# Mutating a nanobody against molybdopterin synthase sulfur carrier subunit

The target is the molybdopterin synthase sulfur carrier subunit from Verrucomicrobiota.

Target sequence: MKNAENKSYQIFKAAHSNIYSMKIKVRFWSYFSDLTGCKQTSIEVDQGITLGQLHEKVCDKFLELKAAKNSTLKVVNVDYQDSNFVLSDGDEVSLFPPVQGG

Starting nanobody, numbered sequentially along the chain: QGQLVESGGGLVQPGGSLRLSCADAGDISSYLIAAWYRQAPGKERELVARIDNEGDTNYADFVKGRFTISRDNAKSTLYLQMNSLKPEDTAMYYCARLELGGGLRTYWGQGTRVTVSA

Modelled complex:
């Protein structure tokens, strides 16, 4: 029995714990993209983060969004979600300013 | 406001193909993001594929390579071509669109059933 190989296997398993973090793609729609200077960004976060927590991080990174924070519409993929929604790896969060009806 | 009408579901053998369609039965709409979701019995609804208004696509890991999302902008129709179907693909399939019309709204179809069995 090879103790060194067993140790390496356990270390290999521990290194895969990096999957506890994830990247969330954030898109800025309408005039938000002018405020941020980009159409989209990626934010690295811990798994288990909520939509509201992610939004806070975005506003910390892009300070021009803070003034609209309480009126910002938040969509995960295509669906409106509240601040308590837990994000999953591969989700795309879209941020919209308040939109006017046609 | 837009109403989404789905079609193309049915019973198919493993390895078979289906093409799902989702048409806007109401006014012409401008979508920003469109998607297919599915829900199997006893499971939560899950994203299958999404496509944005610039044509960029994204697929869930379980379906990449077998399914293709596409759209016909002239007909305001969203498609899901499903190839190499497996029994685990059995689910109700829903289309959805995030649209900007009289406001920013998400519209959902009623779903179309896909059953993959021998």
């Amino acid at each position: 029995m090879k103790n060194a190989e067993n140790k390496s296997y356990q270390i290999f398993k521990a290194a895969h714990s990096n999957i506890y973090s994830m990247k969330i793609k954030v898109r800025f729609w309408s005039y938000f993209s002018d405020l941020t200077g980009c159409k989209q960004t990626s934010i690295e976060v811990d798994q288990g983060i909520t939509l509201g927590q992610l939004h806070e991080k975005v506003c910390d990174k892009f300070l021009e969004l803070k003034a609209a924070k309480n009126s910002t519409l938040k969509v995960v993929n295509v669906d409106y979600q509240d601040s308590n929604f837990v994000l999953s790896d591969g989700d795309e969060v879209s941020l919209f300013p308040p939109v006017q009806g046609g | 406001q837009g109403q989404l009408v789905e079609s193309g579901g049915g019973l198919v053998q493993p390895g078979g193909s289906l093409r799902l369609s989702c048409a806007d039965a109401g006014d012409i709409s401008s979508y920003l993001i469109a998607a297919w979701y599915r829900q199997a019995p006893g499971k939560e609804r899950e994203l299958v594929a999404r496509i944005d208004n610039e044509g960029d696509t994204n697929y869930a890991d379980f379906v990449k390579g077998r399914f293709t999302i596409s759209r016909d902008n002239a007909k305001s129709t969203l498609y899901l071509q499903m190839n190499s179907l497996k029994p685990e693909d059995t689910a109700m399939y829903y289309c959805a669109r995030l649209e900007l019309g009289g406001g920013l709204r998400t519209y959902w179809g009623q779903g179309t059933r896909v059953t993959v069995s021998a």

Every structure here, and every gain, loss or tie in binding, is computed rather than measured.

## Serine 30 to asparagine

Changing serine 30 to asparagine makes no real difference to predicted binding. Neither side chain makes lasting contact with the target from this spot in the binder's CDR1 loop, and the starting design remains the baseline.

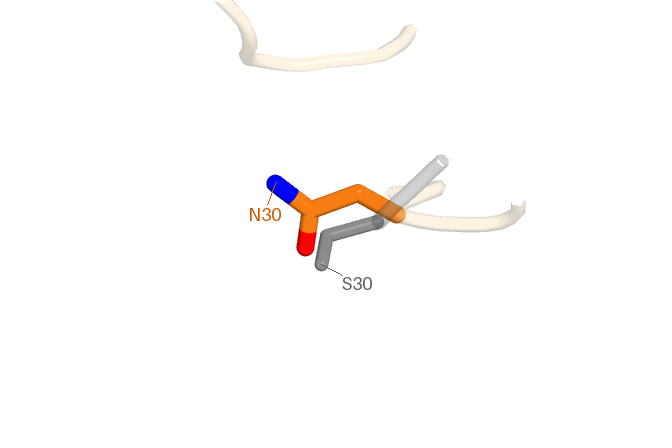
Serine 30 (gray) to asparagine (orange), with no target residue (otherwise blue) near enough to show. Here and below, any dashes link polar atoms that lie close in one sampled model; some don't hold up in repeat predictions, and the text doesn't count them.

## Leucine 32 to glutamine

The leucine 32 to glutamine variant is a weaker predicted binder than the baseline. In CDR1, Leu32 rests against the target's Trp29 and Phe96, rings that probably suit a hydrocarbon better than a polar amide. The variant cannot be placed reliably, so its contacts are unknown.

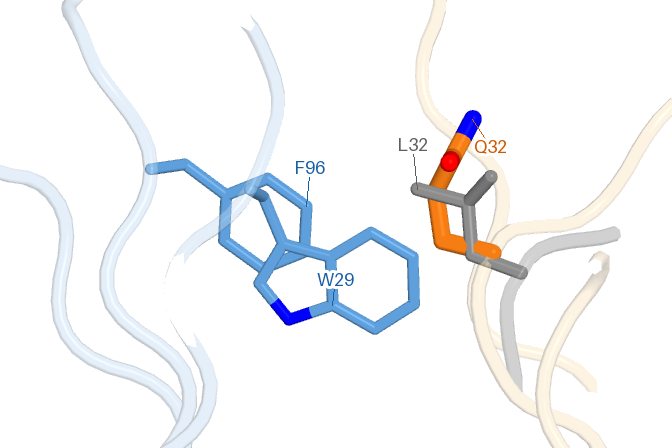
Leucine 32 to glutamine, beside target Trp29 and Phe96.

## Glycine 102 to asparagine, glycine 103 to isoleucine

With glycine 102 changed to asparagine and glycine 103 to isoleucine, predicted affinity holds. These CDR3 positions only graze the target's tail, around Val99 and Gln100, even with side chains added. The baseline keeps its glycines.

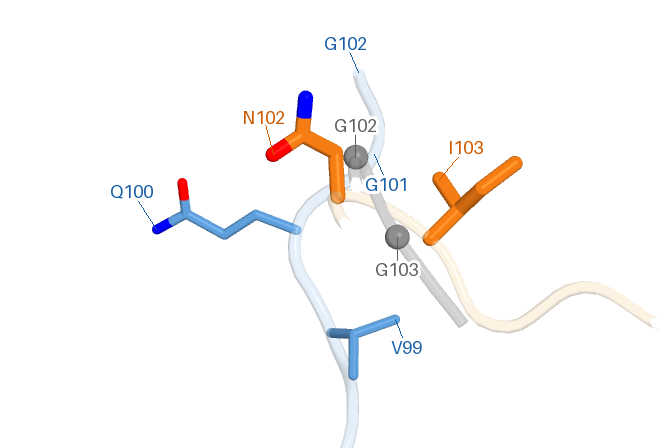
Binder glycines 102 and 103 to asparagine and isoleucine, near target Val99 through Gly102.

## Aspartate 52 to glutamate

Mutating aspartate 52 to glutamate is predicted to make the nanobody bind worse. Asp52, in CDR2, forms a salt bridge with the target's Arg27. Glutamate keeps the charge, so its extra length may be the problem, though there is no dependable model of the complex to confirm this.

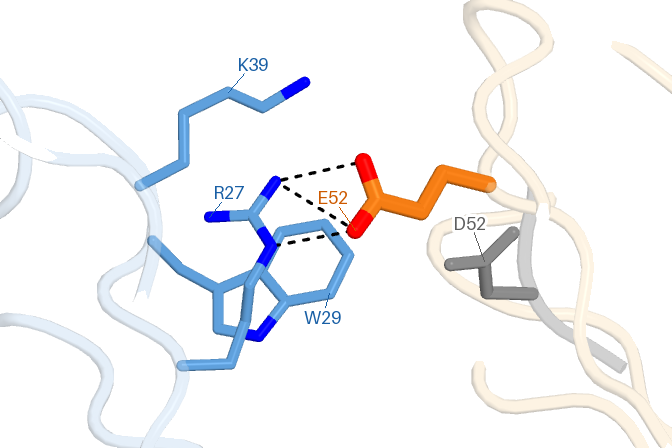
Aspartate 52 to glutamate, with target Arg27, Trp29 and Lys39.

## Asparagine 58 to tyrosine

The asparagine 58 to tyrosine variant is a stronger predicted binder and becomes the baseline. Asn58, in CDR2, has no consistent partner. Tyrosine reaches farther, laying its ring against the target's Gly90 and hydrogen bonding to the backbone of Asp89. Glycine leaves the backbone exposed, which plausibly suits a flat ring.

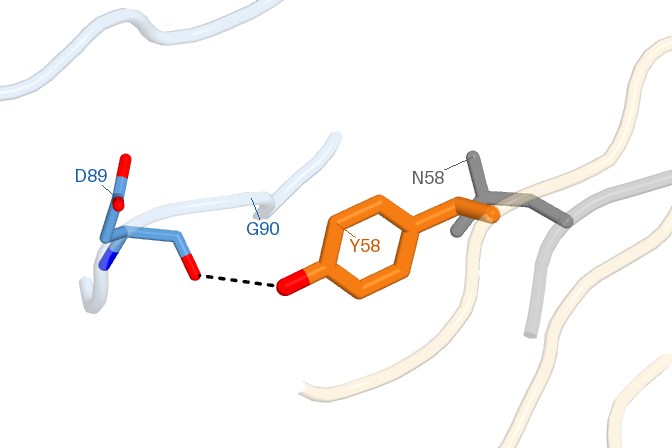
Asparagine 58 to tyrosine, beside target Asp89 and Gly90.

## Glutamate 54 to aspartate, tyrosine 58 to asparagine

As a result of changing glutamate 54 to aspartate and tyrosine 58 to asparagine, predicted affinity decreases. In CDR2, Asp54 keeps glutamate's salt bridge to target Lys39 and adds one to Arg27. But Asn58 gives up the tyrosine's contacts, and binder Leu104 loses its backbone hydrogen bond to target Tyr80. Given the previous trial, the missing tyrosine is the likelier cause.

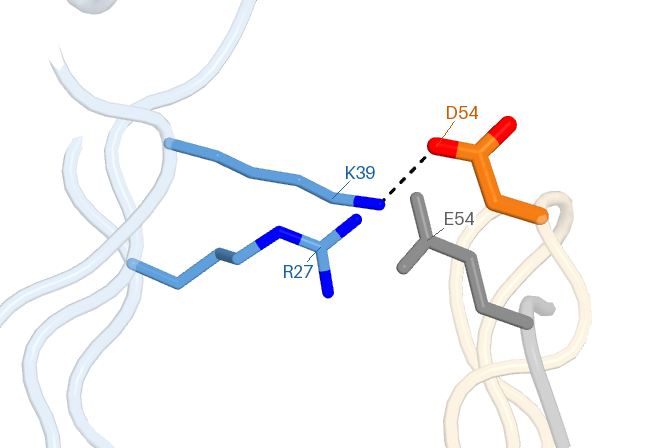
Glutamate 54 to aspartate, with target Arg27 and Lys39.

## Tyrosine 58 to arginine, leucine 104 to tyrosine

Changing tyrosine 58 to arginine and leucine 104 to tyrosine worsens predicted binding. Arg58 only brushes the target's Gly90 and lacks the bond to Asp89. In CDR3, Tyr104 keeps the backbone bond to target Tyr80, but its packing shifts from Tyr80 and Phe96 to Phe96 and Val99. Either mutation could be responsible.

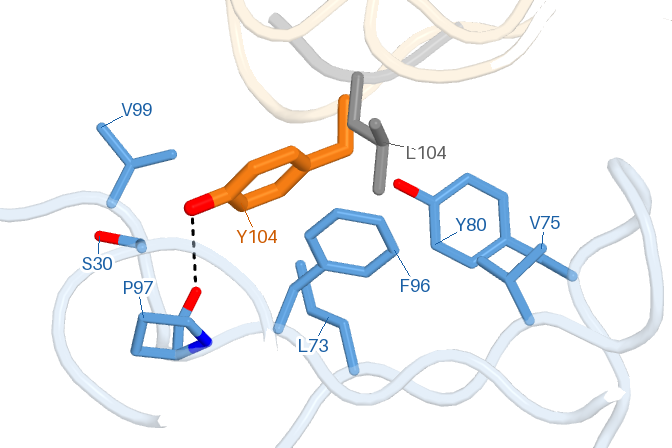
Leucine 104 to tyrosine, among target residues including Tyr80, Phe96 and Val99.

## Leucine 98 to tyrosine, leucine 104 to valine

The variant combining leucine 98 to tyrosine with leucine 104 to valine is a far weaker predicted binder. These CDR3 leucines cover a hydrophobic patch, Leu98 on the target's Val75, Val78 and Phe96, and Leu104 on its Tyr80 and Phe96. Tyrosine may crowd the patch or valine may fall short, but the variant yields no trustworthy structure.

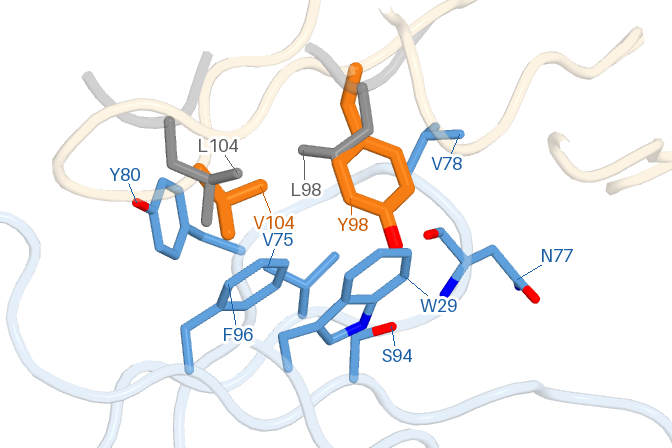
Leucine 98 to tyrosine and leucine 104 to valine, overlaid on the baseline pose near target Val75, Val78, Tyr80 and Phe96.

## Arginine 50 to glutamate

When arginine 50 becomes glutamate, predicted affinity drops sharply. From CDR2, Arg50 forms a salt bridge with the target's Glu92 and hydrogen bonds to its Asn77 and the Gly90 backbone. The variant's position is uncertain, but glutamate would presumably break this network and repel Glu92.

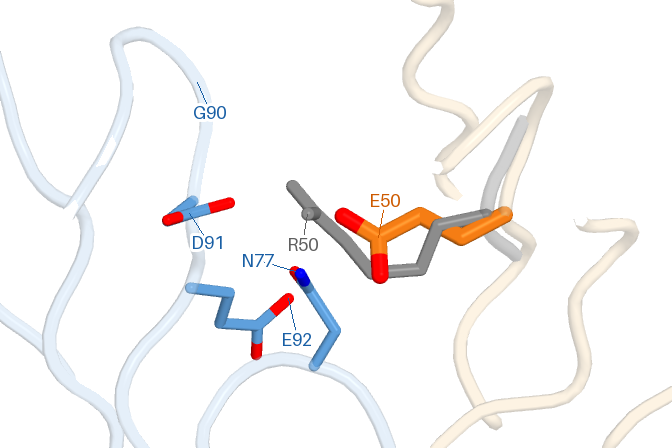
Arginine 50 to glutamate, overlaid on the baseline pose near target Asn77, Gly90 and Glu92.

## Aspartate 56 to isoleucine, alanine 96 to methionine

Mutating aspartate 56 to isoleucine and alanine 96 to methionine makes predicted binding much worse, with no convincing bound arrangement. Asp56 in CDR2 only skims target Lys25, as Ala96 in CDR3 does target Val78. Such light contacts do not explain the loss, although methionine may lack room.

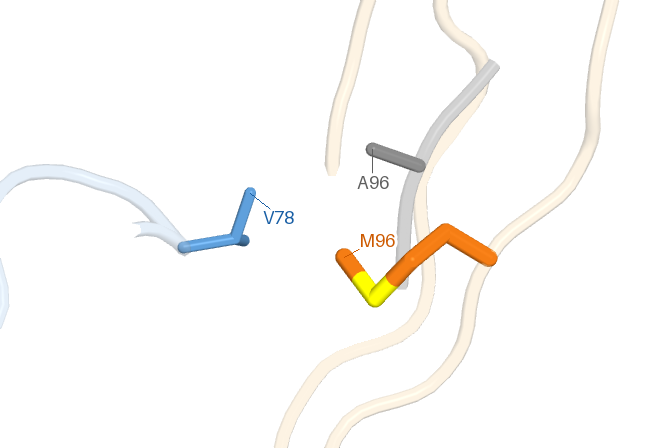
Alanine 96 to methionine, beside target Val78.

## Leucine 98 to tyrosine, leucine 104 to tryptophan

The variant pairing leucine 98 to tyrosine with leucine 104 to tryptophan is a far weaker predicted binder and cannot be positioned with confidence. Bulky rings may not fit where the leucines meet target Phe96. Tyr98 has now fared badly with both a small and a large partner, which casts suspicion on it without isolating it.

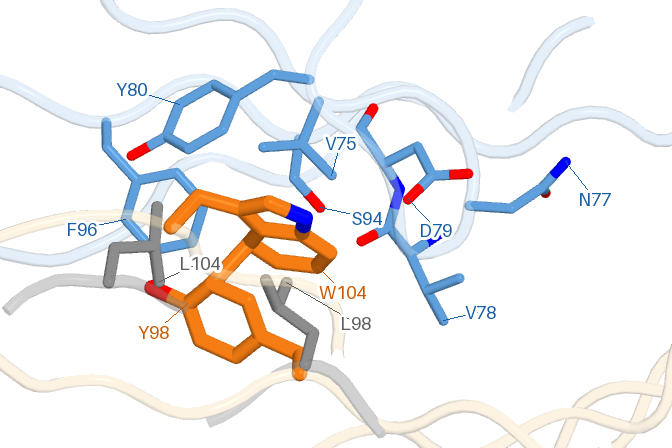
Leucine 98 to tyrosine and leucine 104 to tryptophan, overlaid on the baseline pose near target Val78, Tyr80 and Phe96.

## Aspartate 52 to isoleucine, glutamate 54 to aspartate

As a result of changing aspartate 52 to isoleucine and glutamate 54 to aspartate, predicted affinity increases, and both join the baseline. Asp52 pairs with the target's Lys25 and Arg27 but sits near its negatively charged Glu92. Ile52 removes that repulsion and lies against target Arg27 and Trp29.

Meanwhile, position 54 switches its salt bridge from target Lys39 to Arg27, which binder Asp56 now engages too, and binder Asp61 no longer sits close to target Asp89. The gain plausibly comes from adding nonpolar contact while neighboring acids satisfy the arginine's charge.

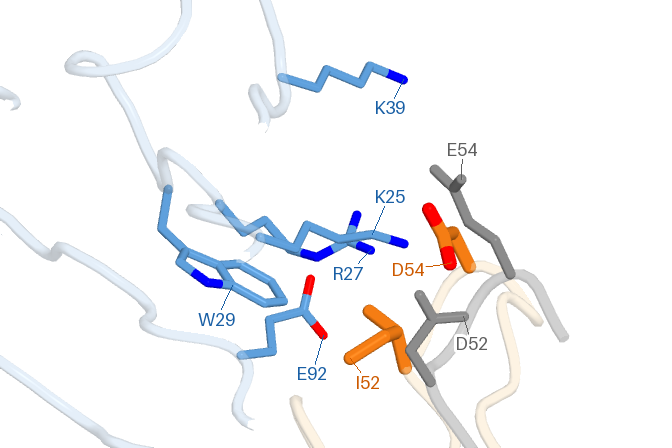
Aspartate 52 to isoleucine and glutamate 54 to aspartate, with target Lys25, Arg27, Trp29, Lys39 and Glu92.

## Alanine 34 to serine, isoleucine 52 to aspartate

Changing alanine 34 to serine and isoleucine 52 to aspartate weakens predicted binding. Position 34, in CDR1, hardly meets target Val78 either way. Asp52 trades isoleucine's packing for a salt bridge to target Arg27 and again approaches Glu92. Binder Asp56 loses its bridge to Arg27, though Asp54 gains one to target Lys39. This supports a role for isoleucine, without ruling out a cost from serine.

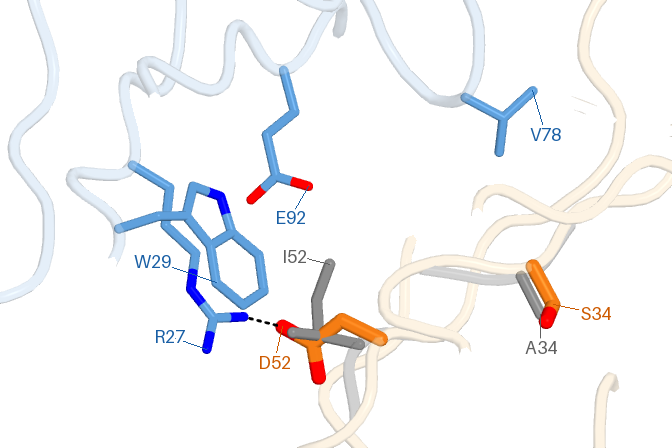
Isoleucine 52 to aspartate and alanine 34 to serine, with target Arg27, Trp29, Val78 and Glu92.

## Glutamate 99 to alanine, leucine 100 to threonine

The variant combining glutamate 99 to alanine with leucine 100 to threonine is a stronger predicted binder and becomes the baseline. The contacts do not say why. In CDR3, position 99 has no stable hold on the target before or after, and Thr100 gives up leucine's contact with target Val99.

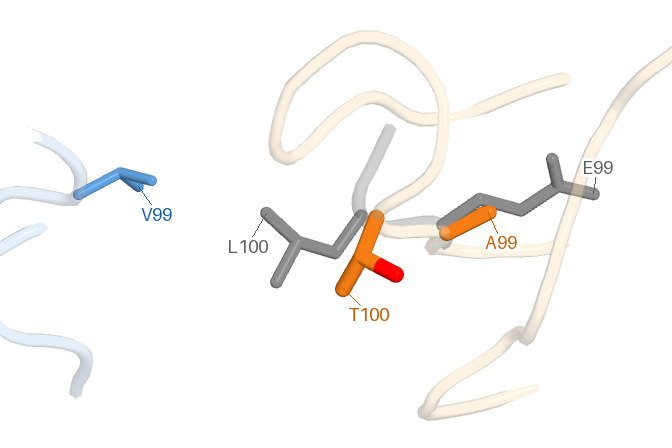
Glutamate 99 to alanine and leucine 100 to threonine, near target Val99.

## Threonine 106 to arginine

With threonine 106 changed to arginine, predicted affinity falls steeply. Thr106, in CDR3, sits against target Val78 and hydrogen bonds to its backbone. Arginine keeps the packing and gains a salt bridge to target Asp79, but the hydrogen bond disappears, as does the contact between the binder's framework Trp108 and Val78. A close fit here seems to matter more than an added charge pair.

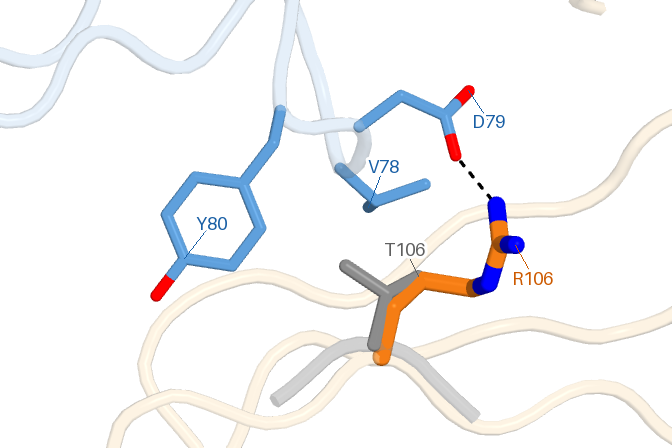
Threonine 106 to arginine, beside target Val78, Asp79 and Tyr80.

## Leucine 32 to isoleucine, tyrosine 58 to phenylalanine

Mutating leucine 32 to isoleucine and tyrosine 58 to phenylalanine is predicted to make the nanobody bind worse. Position 32 still meets target Trp29 and Phe96, and position 58 still meets Gly90. In this baseline Tyr58 no longer shows its bond to target Asp89, so the contacts leave the loss unexplained. Altered branching or the missing hydroxyl could contribute.

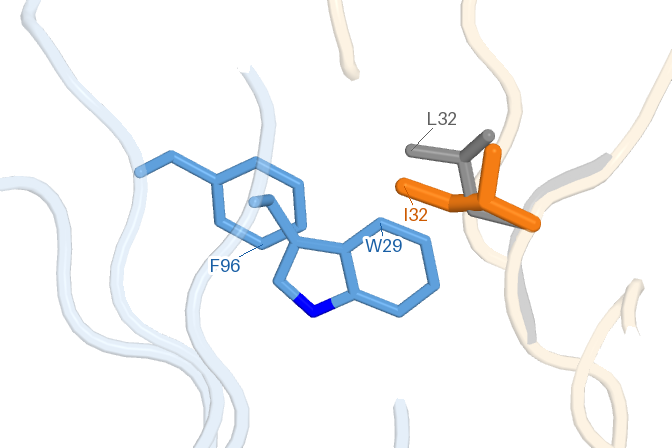
Leucine 32 to isoleucine, with target Trp29 and Phe96.

## Aspartate 54 to asparagine, threonine 106 to alanine

The variant pairing aspartate 54 to asparagine with threonine 106 to alanine is a much weaker predicted binder. Neutral Asn54 loses the salt bridge to target Arg27, while Ala106 loses the hydrogen bond and most of the contact with target Val78. Salt bridges from binder Arg50 to target Glu92 and binder Asp56 to target Lys25 also vanish, although Asp56 escapes Glu92's repulsion. Both mutations may share the blame.

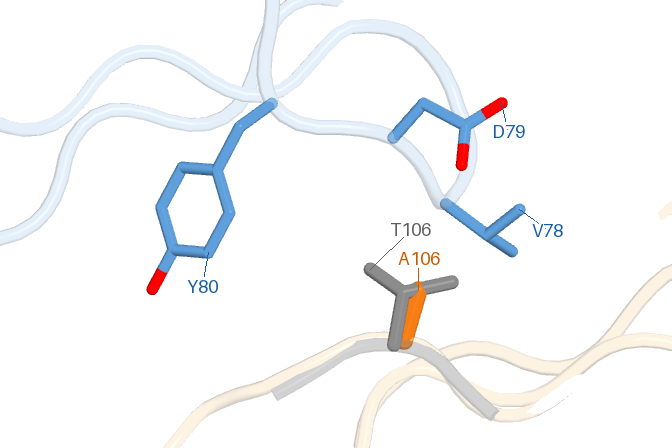
Threonine 106 to alanine, beside target Val78, Asp79 and Tyr80.

## Tyrosine 58 to serine

As a result of changing tyrosine 58 to serine, predicted affinity decreases, so tyrosine stays. Serine loses the contact with target Gly90, and binder Arg50 stops nestling against target Asn77. A hydroxyl without the ring's reach is apparently not enough.

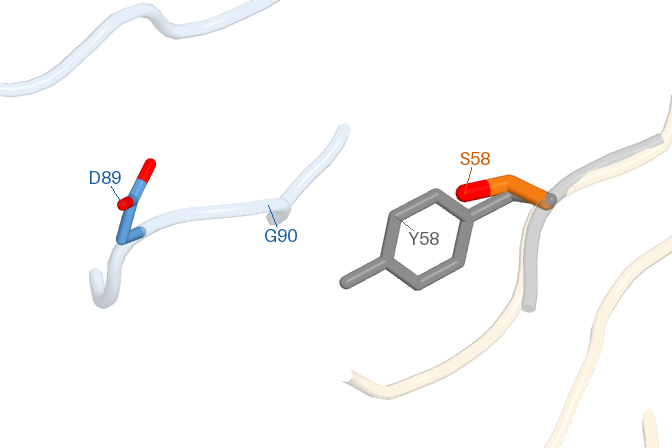
Tyrosine 58 to serine, near target Asp89 and Gly90.

## The mutations carried forward

The best design carries aspartate 52 to isoleucine, glutamate 54 to aspartate, asparagine 58 to tyrosine, glutamate 99 to alanine and leucine 100 to threonine. It is predicted to bind far better than the starting nanobody, with a confidently modelled interface.

Final sequence: QGQLVESGGGLVQPGGSLRLSCADAGDISSYLIAAWYRQAPGKERELVARIINDGDTYYADFVKGRFTISRDNAKSTLYLQMNSLKPEDTAMYYCARLATGGGLRTYWGQGTRVTVSA

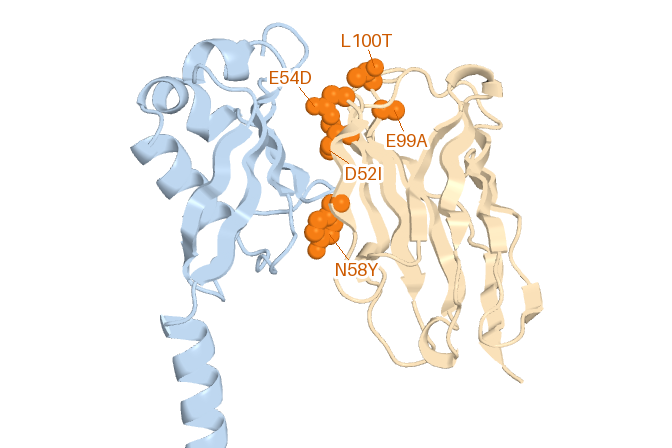
The final complex, with the target pale blue, the binder pale orange and the mutated side chains as orange spheres.

## What this target wants from a binder

The predictions favor medium-sized aliphatic side chains over the target's Trp29, Val75, Tyr80 and Phe96: leucines at binder positions 32, 98 and 104, and isoleucine at 52. Target Val78 is surrounded by binder Ile33, Tyr37, Ala96, Trp108 and Thr106, whose compact, hydrogen-bonding side chain appears well matched to it.

In CDR2, they favor arginine at 50 for the target's Asn77, Gly90 and Glu92, aspartates at 54 and 56 near its Arg27 and Lys25, and tyrosine at 58 against its Gly90. Alanine and threonine at binder positions 99 and 100 are favored as a pair, for unclear reasons.

The predictions argue against an acid at 50 or 52, glutamine at 32, arginine at 106 and replacing Tyr58. Extra bulk at 96, 98 or 104 also looks risky, though that evidence comes only from paired mutations.